Target, a DUF5615 domain-containing protein from the Patescibacteria group: MTLFLLDENLSPHLAIWLRHLGYAAKVARETNLKGRSDEDVVRWAQKHKAVILTSDLDFGEFFYGKSLGAFGVIILRSRSQGIDSFKKILKTLHAGKVLKDKRLISSLLVADENNYRWRKFNIE

Starting nanobody: EVQLQASGGGLVQAGGSLRLSCAASGRPTSIAIAAWFRQAPGKEREFVTAIRLITGRTSYTDSVKGRFTISRDNAKNTVYLEMNSLKPEDTAVYYCATKLSLFGGSELSPSSYNYWGQGTQVTVSS

The site combined helical target residues (including Asp38, Glu39, Val41, Asp58, Phe59, Glu61 and Phe62), loop residues (including Asp7, Glu8, Asn9, Leu33, Gly35, Arg36, Ser37 and Asp56) and the strand residues Ile52 and Thr54. It was strongly acidic, with hydrophobic side chains among the carboxylates. Numbering runs sequentially along each chain, without an antibody scheme. All structures and binding outcomes here were predicted in silico rather than measured.

The starting nanobody engaged the site through CDR2 and CDR3. In CDR2, Arg52 and Arg57 formed salt bridges with target aspartates, while Ile54 and Thr55 lay against the helix carrying Asp58, Glu61 and Phe62. In CDR3, Ser101, Leu102 and Phe103 gathered around the target's Asp38, and Ser106 reached its Asn9. Each candidate was built on, and compared with, the best design so far, called the parent.

Ser101→Lys, in CDR3, ranked far lower than the starting design. The serine had rested against the target's Ser37 and hydrogen-bonded to Asp38, whereas the lysine version could not be placed on the target with confidence. A positive charge looks attractive beside an aspartate, but a long side chain probably could not fit where the short hydroxyl had worked.

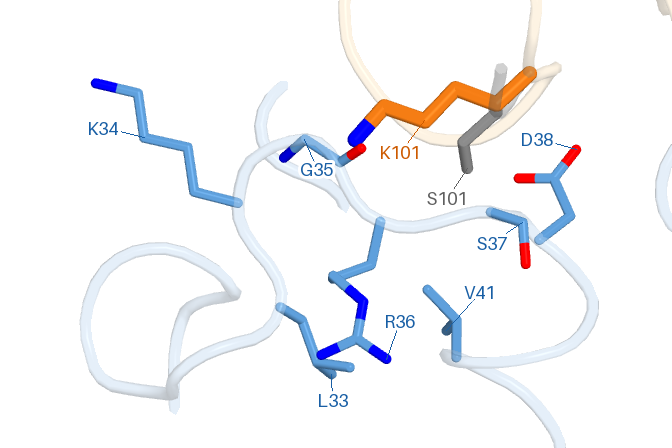
Ser101→Lys near the target's Arg36, Ser37 and Asp38, with the old side chain in gray, the new one in orange and target residues in blue. Dashes in these pictures mark polar contacts in a single prediction; the discussion ignores those that don't recur across predictions.

Ile54→Arg + Phe103→Ile gave a better predicted binder and became the parent. In CDR2, Arg54 kept the isoleucine's contact with the target's Phe62 and added a salt bridge to Glu39, since arginine offers both a hydrocarbon stem and a charged tip. In CDR3, Phe103 had reached deep among the target's Leu5, Leu6, Asp7, Ala28, Val41, Ile52 and Phe59. The smaller Ile103 touched only Asp7, Val41 and Phe59, keeping the backbone hydrogen bond with Glu8 but losing the one to Asp38. This candidate alone could not apportion the gain between the mutations.

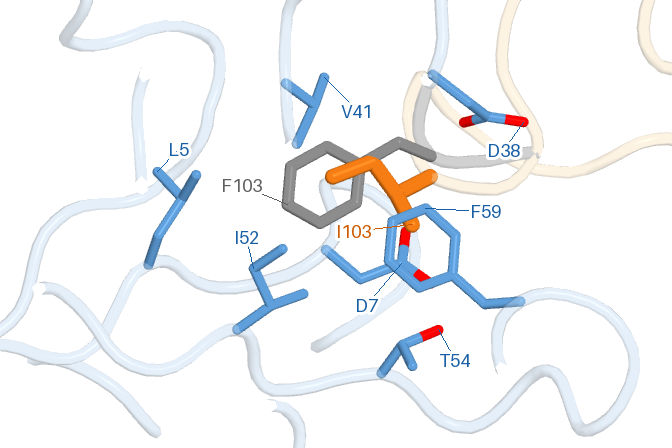
Phe103→Ile, with the target's Leu5, Asp7, Val41, Ile52 and Phe59 around it.

Ser101→Asp was a much poorer predicted binder. The serine's hydrogen bond to the target's Asp38 gave way to no reliable binding mode at all. Repulsion between carboxylates may have contributed, but since lysine had also failed, the simpler inference was that this position needed serine's small, neutral hydroxyl.

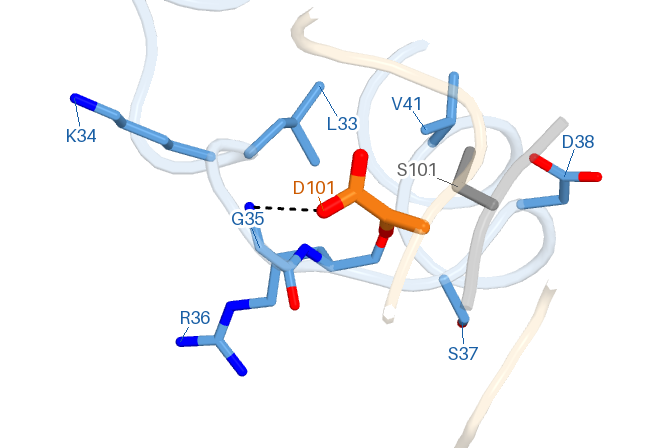
Ser101→Asp beside the target's Gly35, Arg36, Ser37 and Asp38.

With Ser106→Tyr, further along CDR3, the design ranked far lower. Ser106 had bonded to the target's Asn9 through its backbone, a contact that tyrosine could in principle have kept, yet the modelled complex became uncertain. The old contact did not explain this, though the rigid ring may have disturbed the loop.

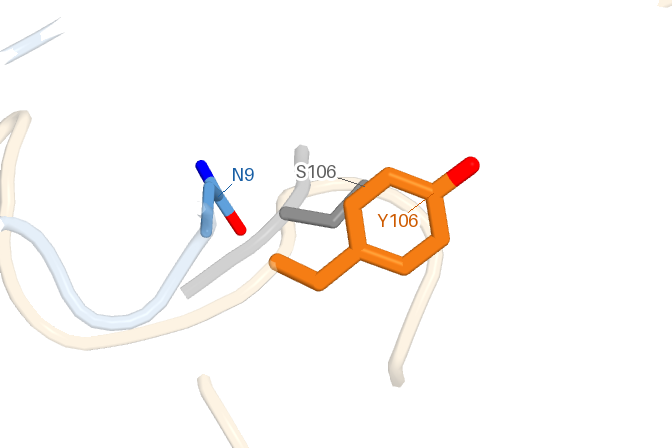
Ser106→Tyr and the target's Asn9.

Leu102→Tyr also ranked far below the parent. This CDR3 leucine had nestled against the target's Asp38, Asp56, Asp58 and Phe59 while its backbone bonded to Asp38. Tyrosine left no dependable pose to inspect, and the likely trouble was a long, flat ring in a space suited to a compact aliphatic group.

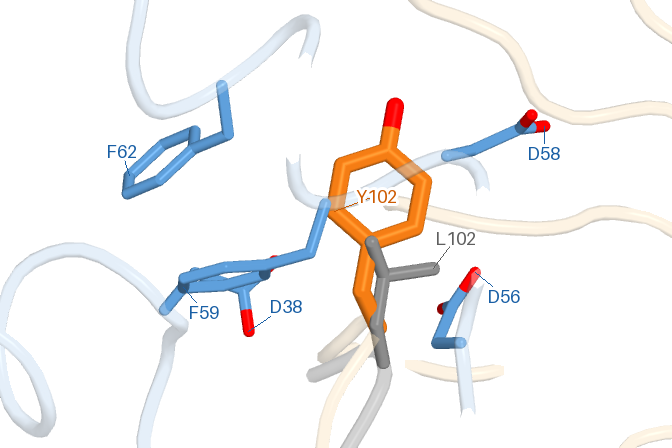
Leu102→Tyr among the target's Asp38, Asp56, Asp58, Phe59 and Phe62.

Leu102→Ile ranked about level with the parent and was not kept. Isoleucine preserved the backbone bond and the packing against the target's aspartates, but no longer reached Phe59. Elsewhere, the binder's Arg57 gained packing against Asp58, and its Gly105 lost a backbone bond to Asn9. A side chain of leucine's size was apparently tolerated even with different branching.

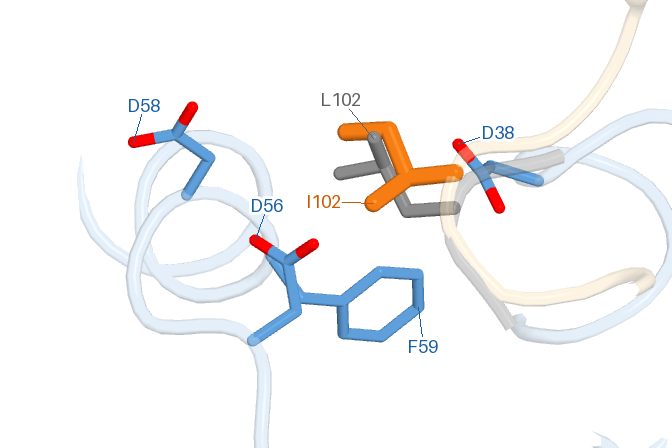
Leu102→Ile with the target's Asp38, Asp56, Asp58 and Phe59.

Ser106→Arg left predicted binding essentially unchanged, so the serine stayed. Arginine made the same backbone hydrogen bond to the target's Asn9 and found no salt bridge. Size alone therefore could not account for the tyrosine result, and a flexible chain may have been able to move aside where a ring could not.

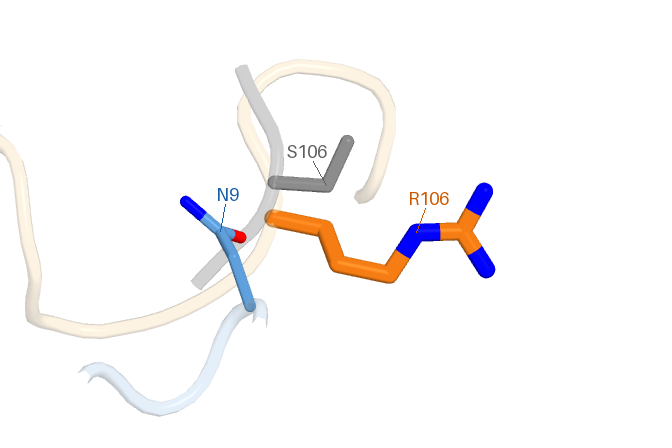
Ser106→Arg next to the target's Asn9.

Gly105→Met, in CDR3, produced a far poorer predicted binder. The glycine's backbone had hydrogen-bonded to the target's Asn9, and with methionine no convincing complex emerged. Glycine permits close approaches and backbone angles that other residues disfavor, and either property could have mattered here.

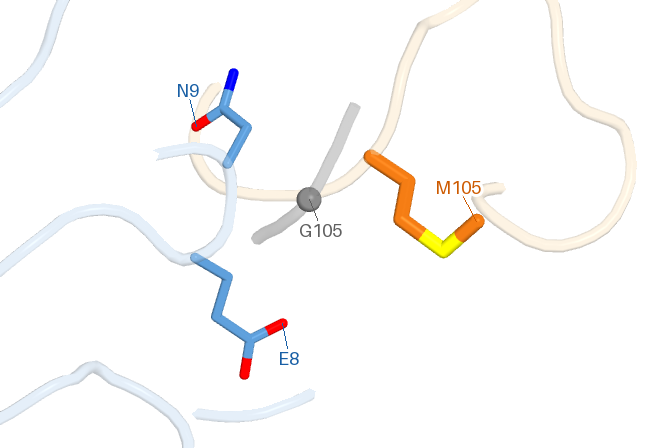
Gly105→Met by the target's Glu8 and Asn9.

Ser30→Glu, in CDR1, ranked higher and was carried forward. Ser30 had hydrogen-bonded to the target's Glu39, while Glu30 made no persistent contact with the target. The binder's Arg54 gained packing against Asp38, and its Thr55 lost packing against Glu61. These shifts did not clearly explain why adding an acid near an acidic surface helped, so the effect may have been indirect.

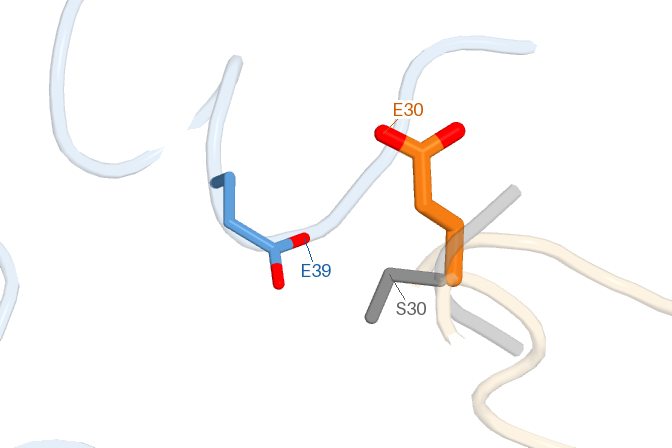
Ser30→Glu and the target's Glu39.

Thr55→Ile, in CDR2, made no real difference to the ranking and was set aside. Threonine had both touched and hydrogen-bonded to the target's Asp58. Isoleucine gave up the bond but lay against both Asp58 and Glu61. The binder's Arg52 also gained packing on Asp58, while Arg54 lost its packing on Asp38 and Ile103 its packing on Val41. The hydroxyl seemed dispensable when another branched side chain covered the spot.

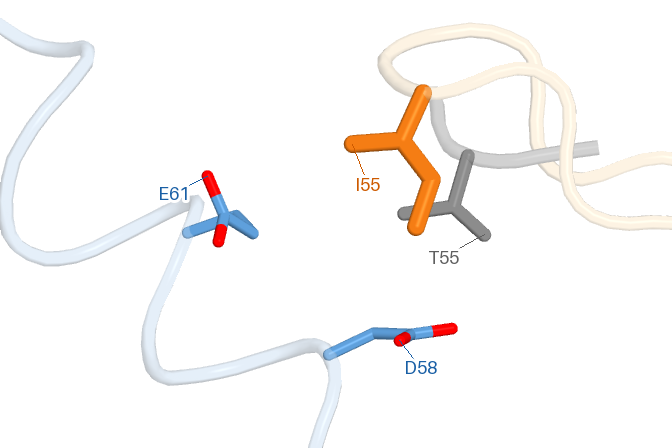
Thr55→Ile against the target's Asp58 and Glu61.

Gly104→Leu, in CDR3, was a better predicted binder and took over as parent. Glycine had only grazed the target's Glu8, whereas leucine settled against Glu8, Leu33, Arg36 and Val41. It presumably filled an unused patch made of hydrophobic residues and the stems of charged ones. The gain came even though the binder's Arg54 lost its packing and a salt bridge with Asp38, and Ile103 lost contact with Val41.

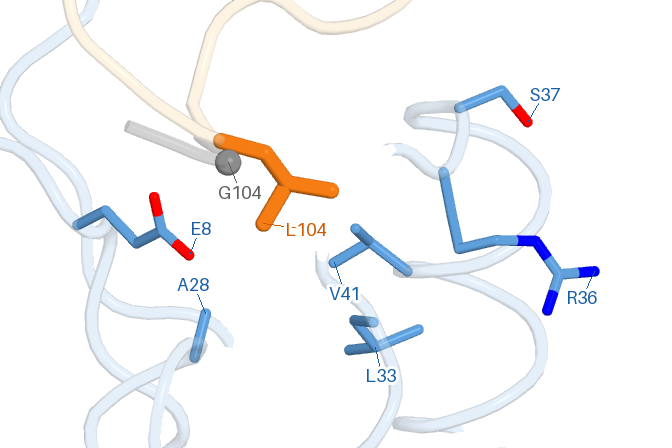
Gly104→Leu amid the target's Glu8, Leu33, Arg36 and Val41.

Arg52→Lys + Thr55→His, both in CDR2, ranked lower. Arg52 had bridged the target's Asp56 and Asp58, but lysine paired only with Asp56. His55 lay against Asp58 and Glu61 without threonine's hydrogen bond, and the binder's Leu104 slipped off Glu8. Arginine's broad guanidinium is well suited to spanning neighboring carboxylates, so its loss was a plausible cause, though histidine could have been responsible too.

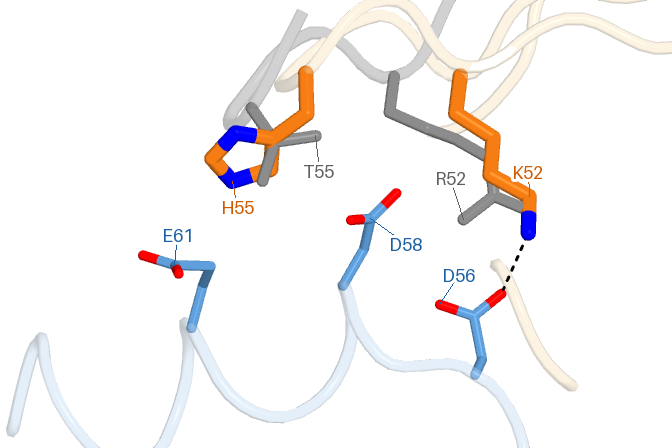
Arg52→Lys + Thr55→His facing the target's Asp56, Asp58 and Glu61.

Pro28→Thr, in CDR1, ranked above the parent and replaced it. Neither residue held a lasting contact with the target. However, the binder's Glu30 now rested against the target's Ser37 and Glu39, and Arg54 regained a salt bridge with Glu39. Removing proline's backbone constraint may have let CDR1 and its neighbors settle differently.

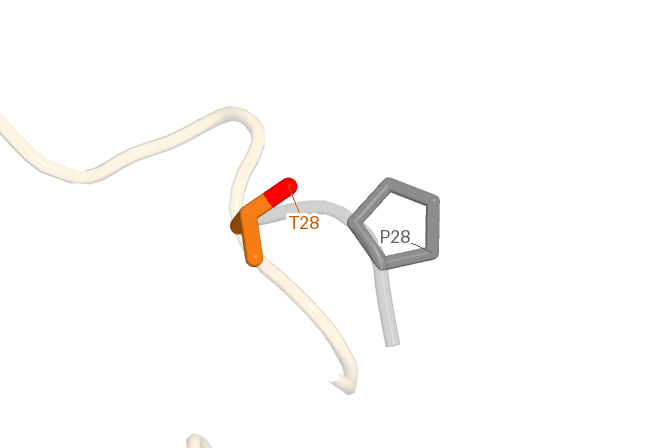
Pro28→Thr, with no target residue near enough to be drawn.

Ile103→Phe, restoring the original residue, gave a poorer predicted binder. Isoleucine had touched the target's Asp7 and Phe59 and made a backbone bond with Glu8. Phenylalanine kept these, added Leu5, Leu6, Val41 and Ile52, and recovered the backbone bond to Asp38. More contact thus came with a lower rank, which the contacts themselves did not explain, although burying the ring may have strained the fit. This isolated a preference for isoleucine, at least with Leu104 next door.

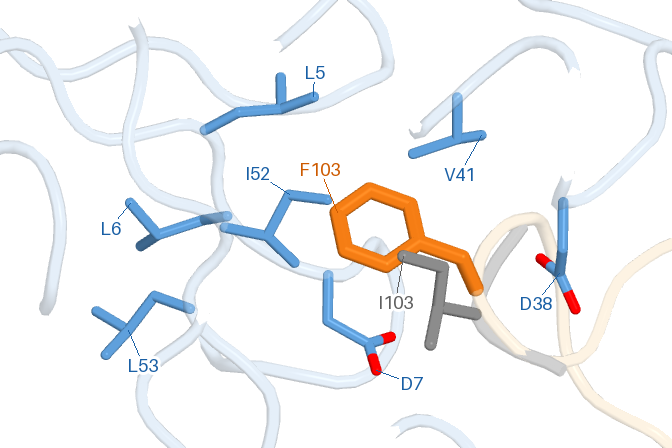
Ile103→Phe with the target's Leu5, Leu6, Asp7, Val41 and Ile52.

Arg57→Ala + Leu104→Thr ranked much lower. In CDR2, Arg57 had packed against the target's Asp58 and formed a salt bridge with it, while alanine scarcely reached it. Thr104 only brushed the patch around Glu8, Leu33, Arg36 and Val41 that leucine had filled, although the binder's Ile103 regained Val41. A charge pair and hydrophobic packing were removed together, so the cost of each remained unknown.

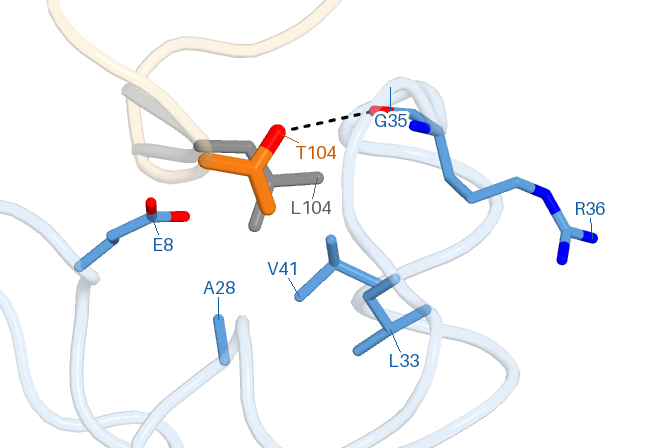
Leu104→Thr near the target's Glu8, Leu33, Gly35, Arg36 and Val41.

Arg54→Pro + Leu104→Arg was a far poorer predicted binder as well. Pro54 still touched the target's Phe62 but lost the salt bridge to Glu39. Arg104 packed against Glu8, Leu33 and Val41, formed a salt bridge with Glu8 and bonded to the backbone of Gly35. Leucine's contact with Arg36 disappeared, as did the bond from the binder's Asn114 to Gly35. Proline may have distorted CDR2, or a charge may have sat badly in a partly hydrophobic patch. Either way, the new polar contacts did not rescue the pair.

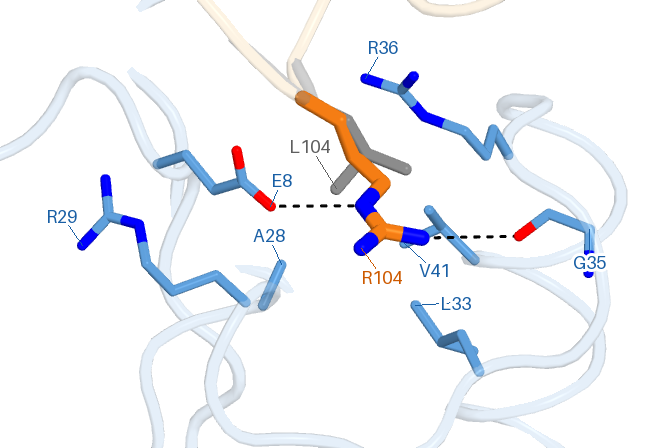
Leu104→Arg among the target's Glu8, Leu33, Gly35, Arg36 and Val41.

The best design overall carried Pro28→Thr + Ser30→Glu + Ile54→Arg + Phe103→Ile + Gly104→Leu. It ranked far higher than the start, and its interface was predicted with confidence.

Final nanobody: EVQLQASGGGLVQAGGSLRLSCAASGRTTEIAIAAWFRQAPGKEREFVTAIRLRTGRTSYTDSVKGRFTISRDNAKNTVYLEMNSLKPEDTAVYYCATKLSLILGSELSPSSYNYWGQGTQVTVSS

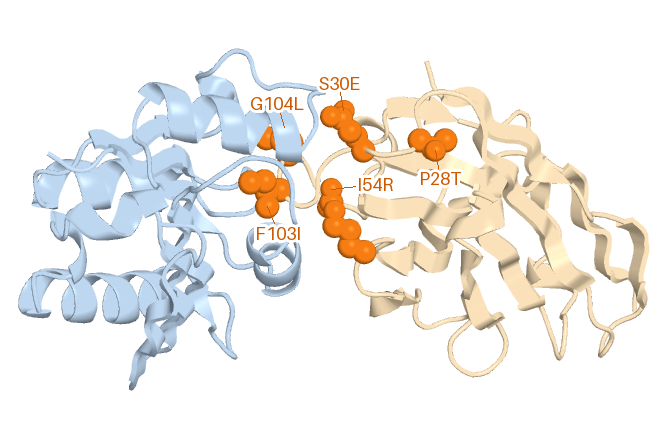
The whole final complex, with the target in pale blue, the binder in pale orange and the side chains that differ from the start as orange spheres.

For this target, the predictions favored a closely fitted CDR3 supported by a positively charged CDR2. In CDR3, that meant a small hydroxyl at 101 for the target's Asp38, leucine or isoleucine at 102, isoleucine over phenylalanine at 103, and leucine at 104 against Leu33 and Val41. Glycine was preferred at 105, where the backbone bonded to the target's Glu8 and Asn9. In CDR2, the best design had arginines at 52 and 57 for the target's Asp56 and Asp58, and at 54 for Glu39 and Phe62, though each was only changed alongside another mutation. Binder position 55 accepted threonine or isoleucine, and 106 accepted serine or arginine. CDR1 did better with Thr28 and Glu30, probably indirectly, even though Glu30 ended up near the like charge of the target's Glu39.

The predictions argued against lysine or aspartate at 101, aromatic rings at 102, 103 and 106, and a bulky replacement for Gly105. Acidic as the site was, they rewarded fit in CDR3 over added positive charge.